# Substitutions in a nanobody against a HicA family toxin

The target was a HicA family toxin of a type II toxin-antitoxin system from Neptunevirus, and the binder was a 116-residue nanobody.

Target sequence: MSRSTRPLKMKEAMQLILQNGASVTPGGKHLKVTHPLHERVFTLPRGGSNKRPTLSPGMSSELVKYLRQCKELAAV

Starting nanobody: QLQLVESGGGLVQAGGSLRLSCTASGSTYAMGWFRQGPGKEREFVAVIRTKRGDTSYVDSVKGRFTISRDNAKNTLYLQMNSLKSEDTAVYYCAARLRPPTRDRYWGKGTRVTVSS

Backbone model:
Amino acid sequence: MSRSTRPLKMKEAMQLILQNGASVTPGGKHLKVTHPLHERVFTLPRGGSNKRPTLSPGMSSELVKYLRQCKELAAV
Amino acid sequence: QLQLVESGGGLVQAGGSLRLSCTASGSTYAMGWFRQGPGKEREFVAVIRTKRGDTSYVDSVKGRFTISRDNAKNTLYLQMNSLKSEDTAVYYCAARLRPPTRDRYWGKGTRVTVSS
Repeated sequence: MSRSTRPLKMKEAMQLILQNGASVTPGGKHLKVTHPLHERVFTLPRGGSNKRPTLSPGMSSELVKYLRQCKELAAV
Repeated sequence: QLQLVESGGGLVQAGGSLRLSCTASGSTYAMGWFRQGPGKEREFVAVIRTKRGDTSYVDSVKGRFTISRDNAKNTLYLQMNSLKSEDTAVYYCAARLRPPTRDRYWGKGTRVTVSS
């Protein structure tokens, strides 16, 4: 059964970020996702002023990969 | 090479507080605390990115423990408040150097015992 990338709603993305020990802070017109052990800052759109947006499949996949790296970096 | 020296462990009653310190002999990319309780595996507690200053904590210590760093003294702290018996462990300071290396350096540990 395939569990490949599904588009994440922004609410789901925020939950995953926190569950994996990362943080979200404002960064101008975008949101910054950081983790102390990850060298890269991951950027999310603010989602605009309308409805809560759904991340594209590509962005959802990249966020999940980024968060897995964060978890692995914090492991013993 | 990089040396990490912990201090501040001891015996404390539940509900009490304790501050651990760890001095690094050189520059670090990130520093953190791990702990190993009796009969348990070593587990992540908290980490700070040395220059950027952002932090991450294991859920069980959020709101009770605060990691911080004095960059001038090259010293890492863990302020532990509202201690519980479950916090009893040997606490290890750990450090990572700038990527791409993934080497991790460890101190010898400092023992924290929380009595009821």

The site centred on the target loop containing H35, P36, L37 and E39, with further contacts at target G21 and the C-terminal residues L73 to V76. Numbering is sequential along each chain, not by an antibody scheme, and residues belong to the nanobody unless marked as the target's. Each mutant was made from the best design so far, called the template. All structures and binding effects were model predictions, which experiments might not reproduce.

1. R49N+D54T changed two residues lying against target P36, with R49 also hydrogen-bonding to its backbone. Predicted binding was about the same, and the template was kept. N49 preserved both contacts, T54 only grazed the loop, and R52 gained a bond to the target H38 backbone. A short amide apparently could stand in for arginine.

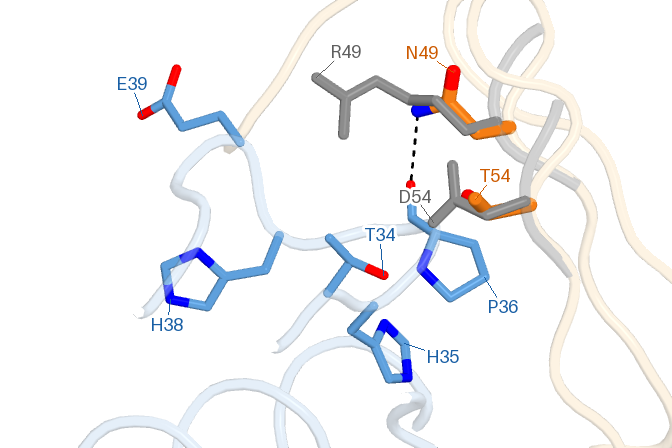
R49N+D54T near target T34, H35, P36 and H38, with old side chains gray, new ones orange and target residues blue. Throughout, dashed lines are the polar contacts of just the one model drawn; the discussion ignores those that don't recur across predictions.

2. I48L+R102K altered residues that only brushed target P36 and L73, respectively. Against the template, the pair was predicted to leave a far poorer binder. No reliable complex emerged, and the slight original contacts did not explain the loss.

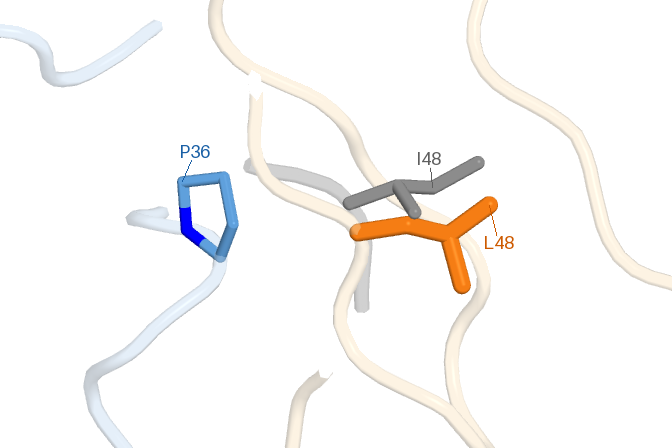
I48L beside target P36.

3. R49N+R104W replaced the arginine bonded to target P36 and another that touched target V76 and bonded to the target A75 backbone. Computed affinity rose, and this mutant became the template. N49 kept its contacts, while W104 and Y29 settled against target L37. R52 and D54 gained bonds to target H38 and T34, as R42 and F44 left target V76 and A74. Aromatic cover for the leucine plausibly helped, although neither substitution was tested alone.

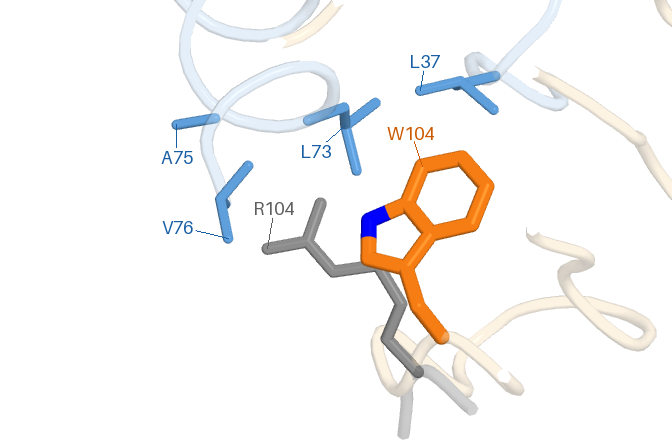
R104W with target L37, L73, A75 and V76.

4. V47L enlarged a side chain resting on target P36 and L37. Applied to the template, it yielded a tighter predicted binder and was carried forward. L47 touched the same pair, while D54 lost contact with target P36. The extra carbon probably filled the space over this nonpolar patch better.

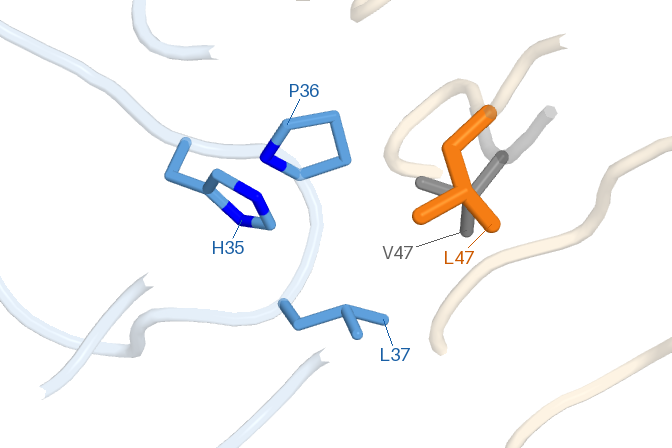
V47L beside target H35, P36 and L37.

5. L47V+D103N restored valine over target P36 and L37 and changed an aspartate with no lasting target contact. By the model's reckoning, the mutant was weaker than the template. N103 found no steady partner, D54 regained target P36, and R102 lost target L73. Given mutant 4, the reversal was the likely cause.

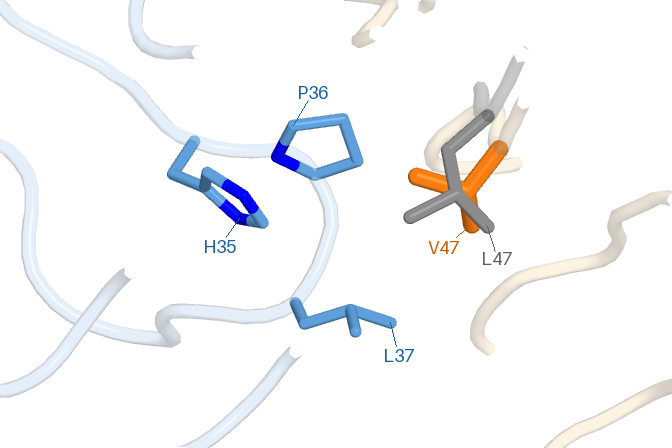
L47V beside target H35, P36 and L37.

6. A30V+R96L changed an alanine at the fringe of target P36 and L37, and an arginine that touched target L37 and bonded to the target L73 backbone. The prediction was worse binding. V30 met target L37, but Y29 lost it, and L96 made only slight contact with it. Valine may have displaced the tyrosine, though the two substitutions' effects could not be separated.

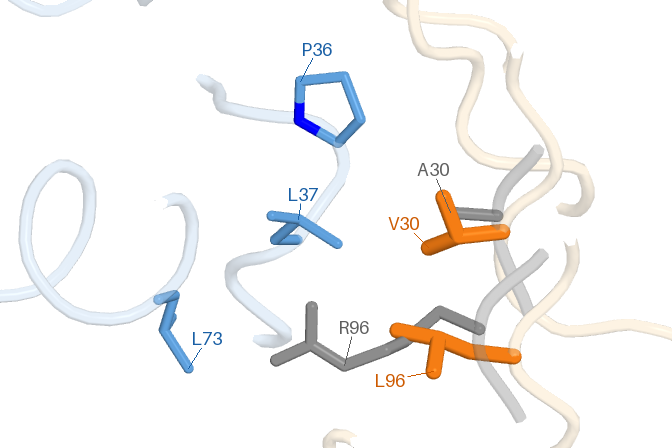
A30V+R96L with target P36, L37 and L73.

7. S56F replaced a serine that bonded to the target G21 backbone and lay against target P36. Compared with the template, the mutant was predicted to be a far poorer binder. F56 touched target G21, A22 and P36 without that bond. Elsewhere, Y29 gained a bond to target H38, and R102 lost target L73. Broader packing seemed a poor exchange for a small, hydrogen-bonding side chain.

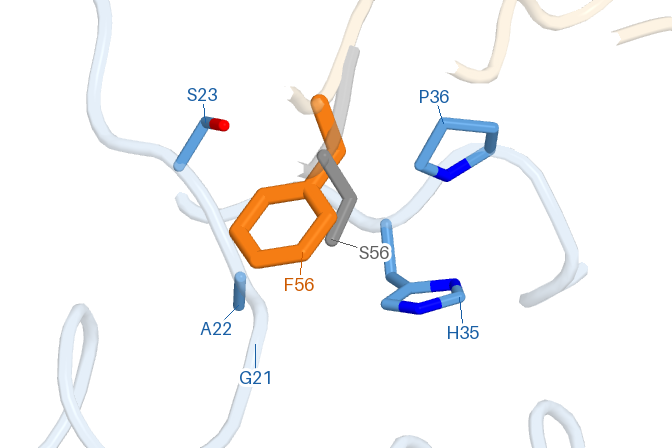
S56F near target G21, A22 and P36.

8. R52Y+P99N changed an arginine bonded to the backbone of target H35 and H38, and a proline resting on target E39. Modelled affinity fell sharply, and the nanobody could not be placed with confidence. Tyrosine probably could not bridge the backbone as arginine had, although losing the rigid proline may also have mattered.

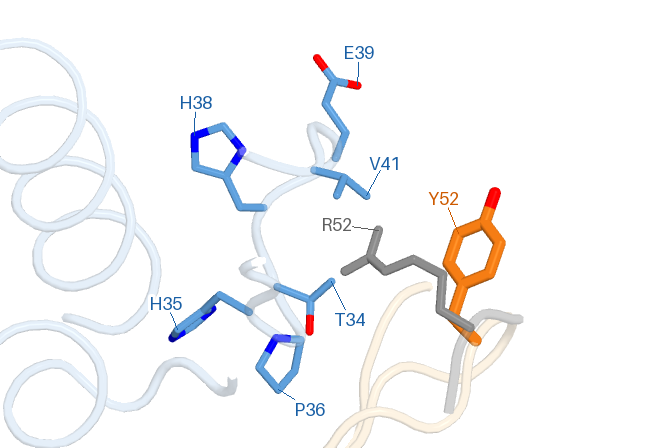
R52Y near target H35, H38 and E39.

9. R96V+P100N replaced the arginine contacting target L37 and L73, and a proline with no steady partner. Together they yielded a tighter predicted binder, which became the template. V96 only grazed target L37, but N100 formed a backbone-to-backbone hydrogen bond with that residue and also bonded to the target E39 backbone. Unlike proline, asparagine has a backbone NH to donate, a plausible source of the gain, though neither change was isolated.

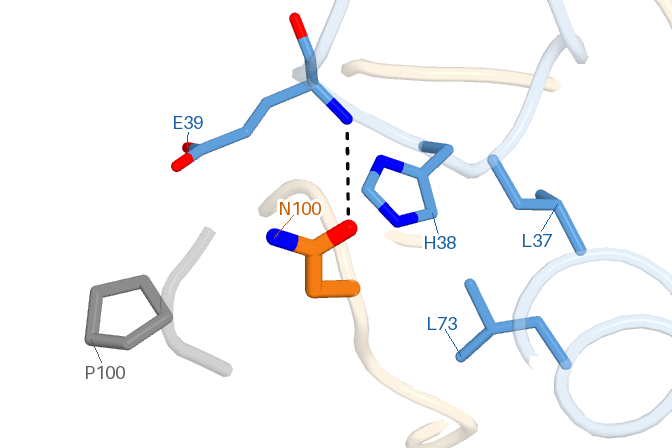
P100N near target L37, H38 and E39, with the old binder laid onto the new pose.

10. L47P+R102Y changed the leucine over target P36 and L37, and an arginine that touched target L73 and bonded to the target A75 backbone. The model judged the mutant far weaker and gave no dependable complex. Proline may have distorted the framework strand, and tyrosine may have loosened the hold on the target's C-terminus.

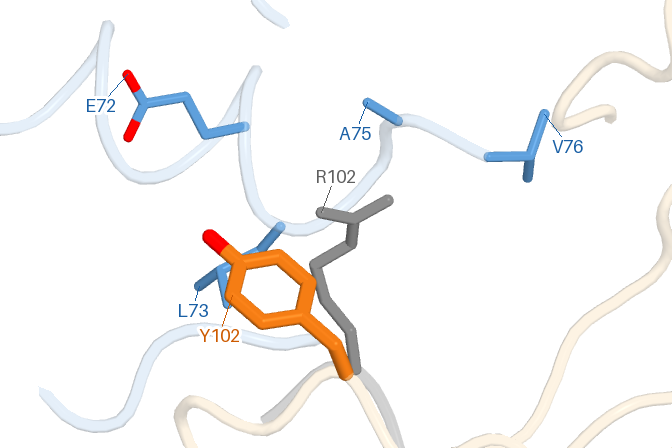
R102Y near target E72, L73, A75 and V76.

11. N49L+D54T altered an asparagine bonded to the target P36 backbone and an aspartate bonded to target T34 and the target H35 backbone. Predicted binding was far worse, with no trustworthy arrangement of the partners. Because D54T had been tolerated in mutant 1, albeit in another template, suspicion fell on leucine, whose side chain cannot donate a hydrogen bond as arginine and asparagine can.

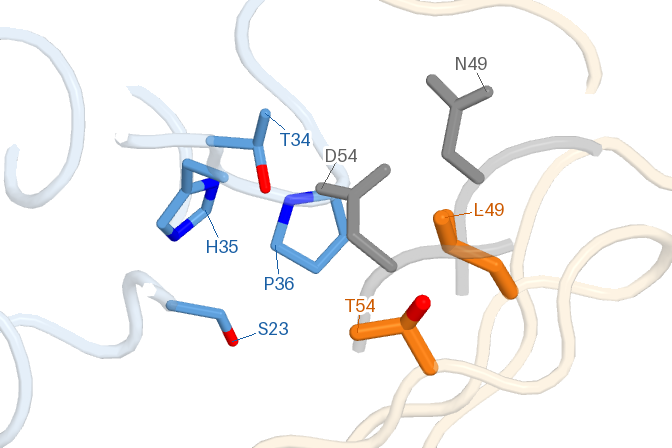
N49L+D54T near target T34, H35 and P36.

12. Y29R+S56Y replaced a tyrosine that covered target L37 and bonded to the target H38 backbone, along with the serine bonded to target G21. Against the template, a far poorer binder was predicted. R29 merely brushed target E39, and Y56 touched target G21 and P36 without hydrogen bonding. R52 reached target E39 and V41, but D54 lost its bond to target T34. The result echoed S56F, and removing the Y29 ring may have added to the cost.

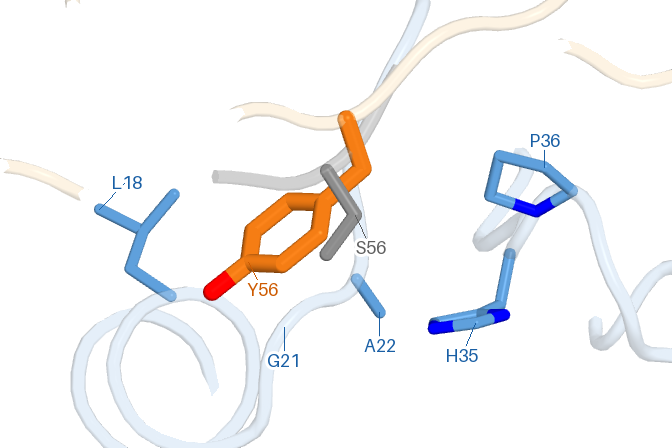
S56Y near target L18, G21 and P36.

13. I48V trimmed a residue in marginal contact with target P36. Computed affinity held steady, and the template was retained. V48 was equally peripheral, suggesting that either β-branched residue could support this strand.

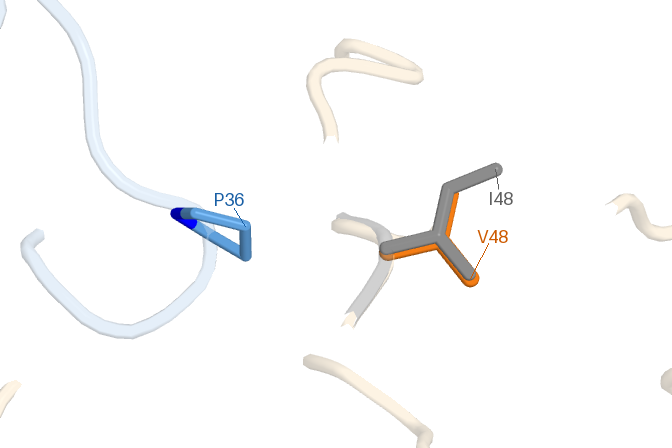
I48V beside target P36.

14. I48P+T55L changed the same isoleucine and a threonine whose backbone bonded to target S23. Applied to the template, the pair yielded a far looser predicted binder, whose position on the target was uncertain. Leucine could in principle keep a backbone bond, so strand disruption by proline was the likelier, though unproven, explanation.

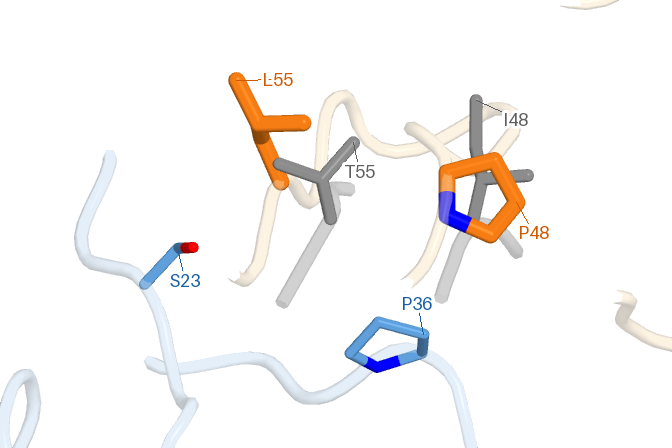
I48P+T55L with target S23 and P36.

15. D54R reversed the charge of the aspartate bonded to target T34 and H35. By the model's reckoning, the mutant was far weaker than the template. R54 still touched target T34 but made neither bond, and R52 lost its bonds to target H35 and H38. A long, positive neighbour probably pushed R52 out of position.

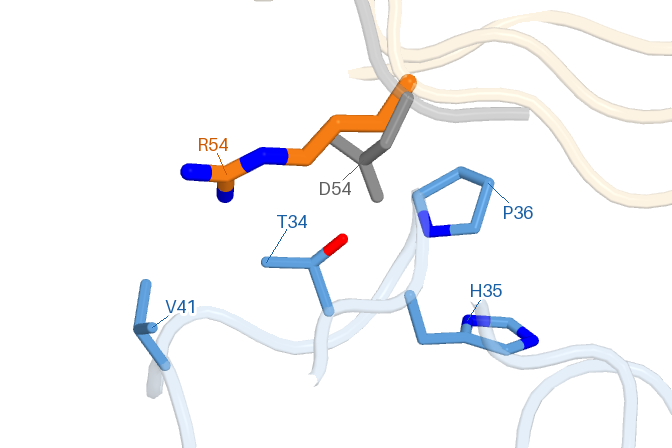
D54R near target T34, H35, P36 and V41.

16. S56Y+N100D changed the serine bonded to target G21 and the asparagine bonded to target L37 and E39. The mutant was predicted to bind far worse. Y56 again lacked the serine's bond. D100 kept the asparagine's bonds and added contact with target H38, but placed negative charge near target E39, while R52 reached target E39 and V41. The aromatic residue at 56 could account for the loss, perhaps compounded by charge repulsion.

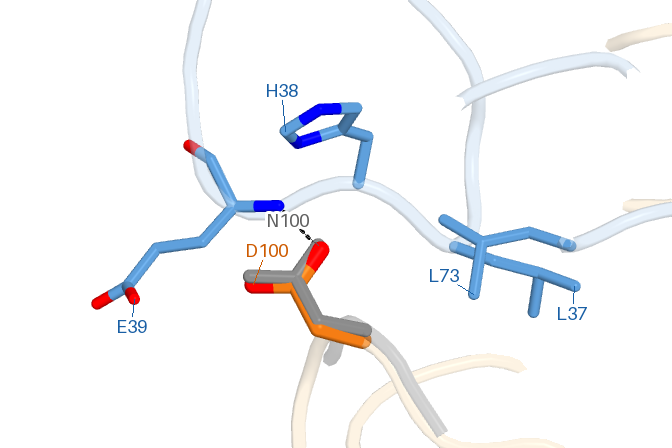
N100D near target L37, H38 and E39.

17. L47Y+R52S replaced the leucine on target P36 and L37 and the arginine bridging target H35 and H38. Predicted affinity fell steeply, and no convincing complex was obtained. Tyrosine may have been too bulky for the patch, serine too short for the bridge, or both.

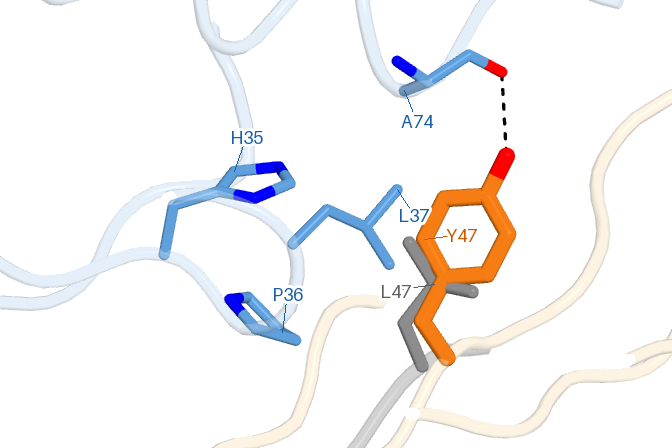
L47Y near target P36, L37 and A74.

The best design was mutant 9, which carried V47L+R49N+R96V+P100N+R104W relative to the start. It was predicted to bind far better than the starting nanobody, and its interface was modelled with confidence.

Final nanobody: QLQLVESGGGLVQAGGSLRLSCTASGSTYAMGWFRQGPGKEREFVALINTKRGDTSYVDSVKGRFTISRDNAKNTLYLQMNSLKSEDTAVYYCAAVLRPNTRDWYWGKGTRVTVSS

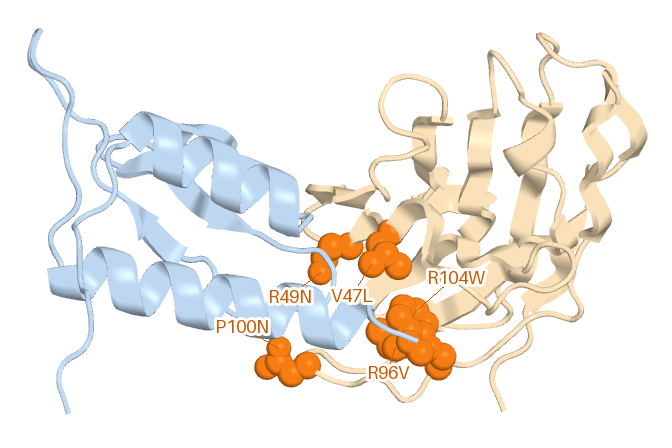
The final complex, with the target pale blue, the binder pale orange and side chains that differ from the start as orange spheres.

Overall, the predictions favored nonpolar cover for target P36 and L37, surrounded by hydrogen bonds directed mostly at the target backbone. The cover came from leucine at 47, which outperformed valine, and aromatic rings at 29 and 104. The polar rim called for a donor at 49, arginine at 52, a short polar residue at 54, serine at 56 and, in the company of V96, asparagine at 100. F34, F44 and R102 held the target's C-terminal end.

The predictions argued most clearly against aromatic residues at 56 and arginine at 54. Evidence from paired substitutions, and therefore less certain, also discouraged proline at 47 or 48, tyrosine at 47, leucine at 49, and replacement of Y29 or R52. Even the conservative pair I48L+R102K was strongly disfavored, so slight contact with the target did not make a position safe to change.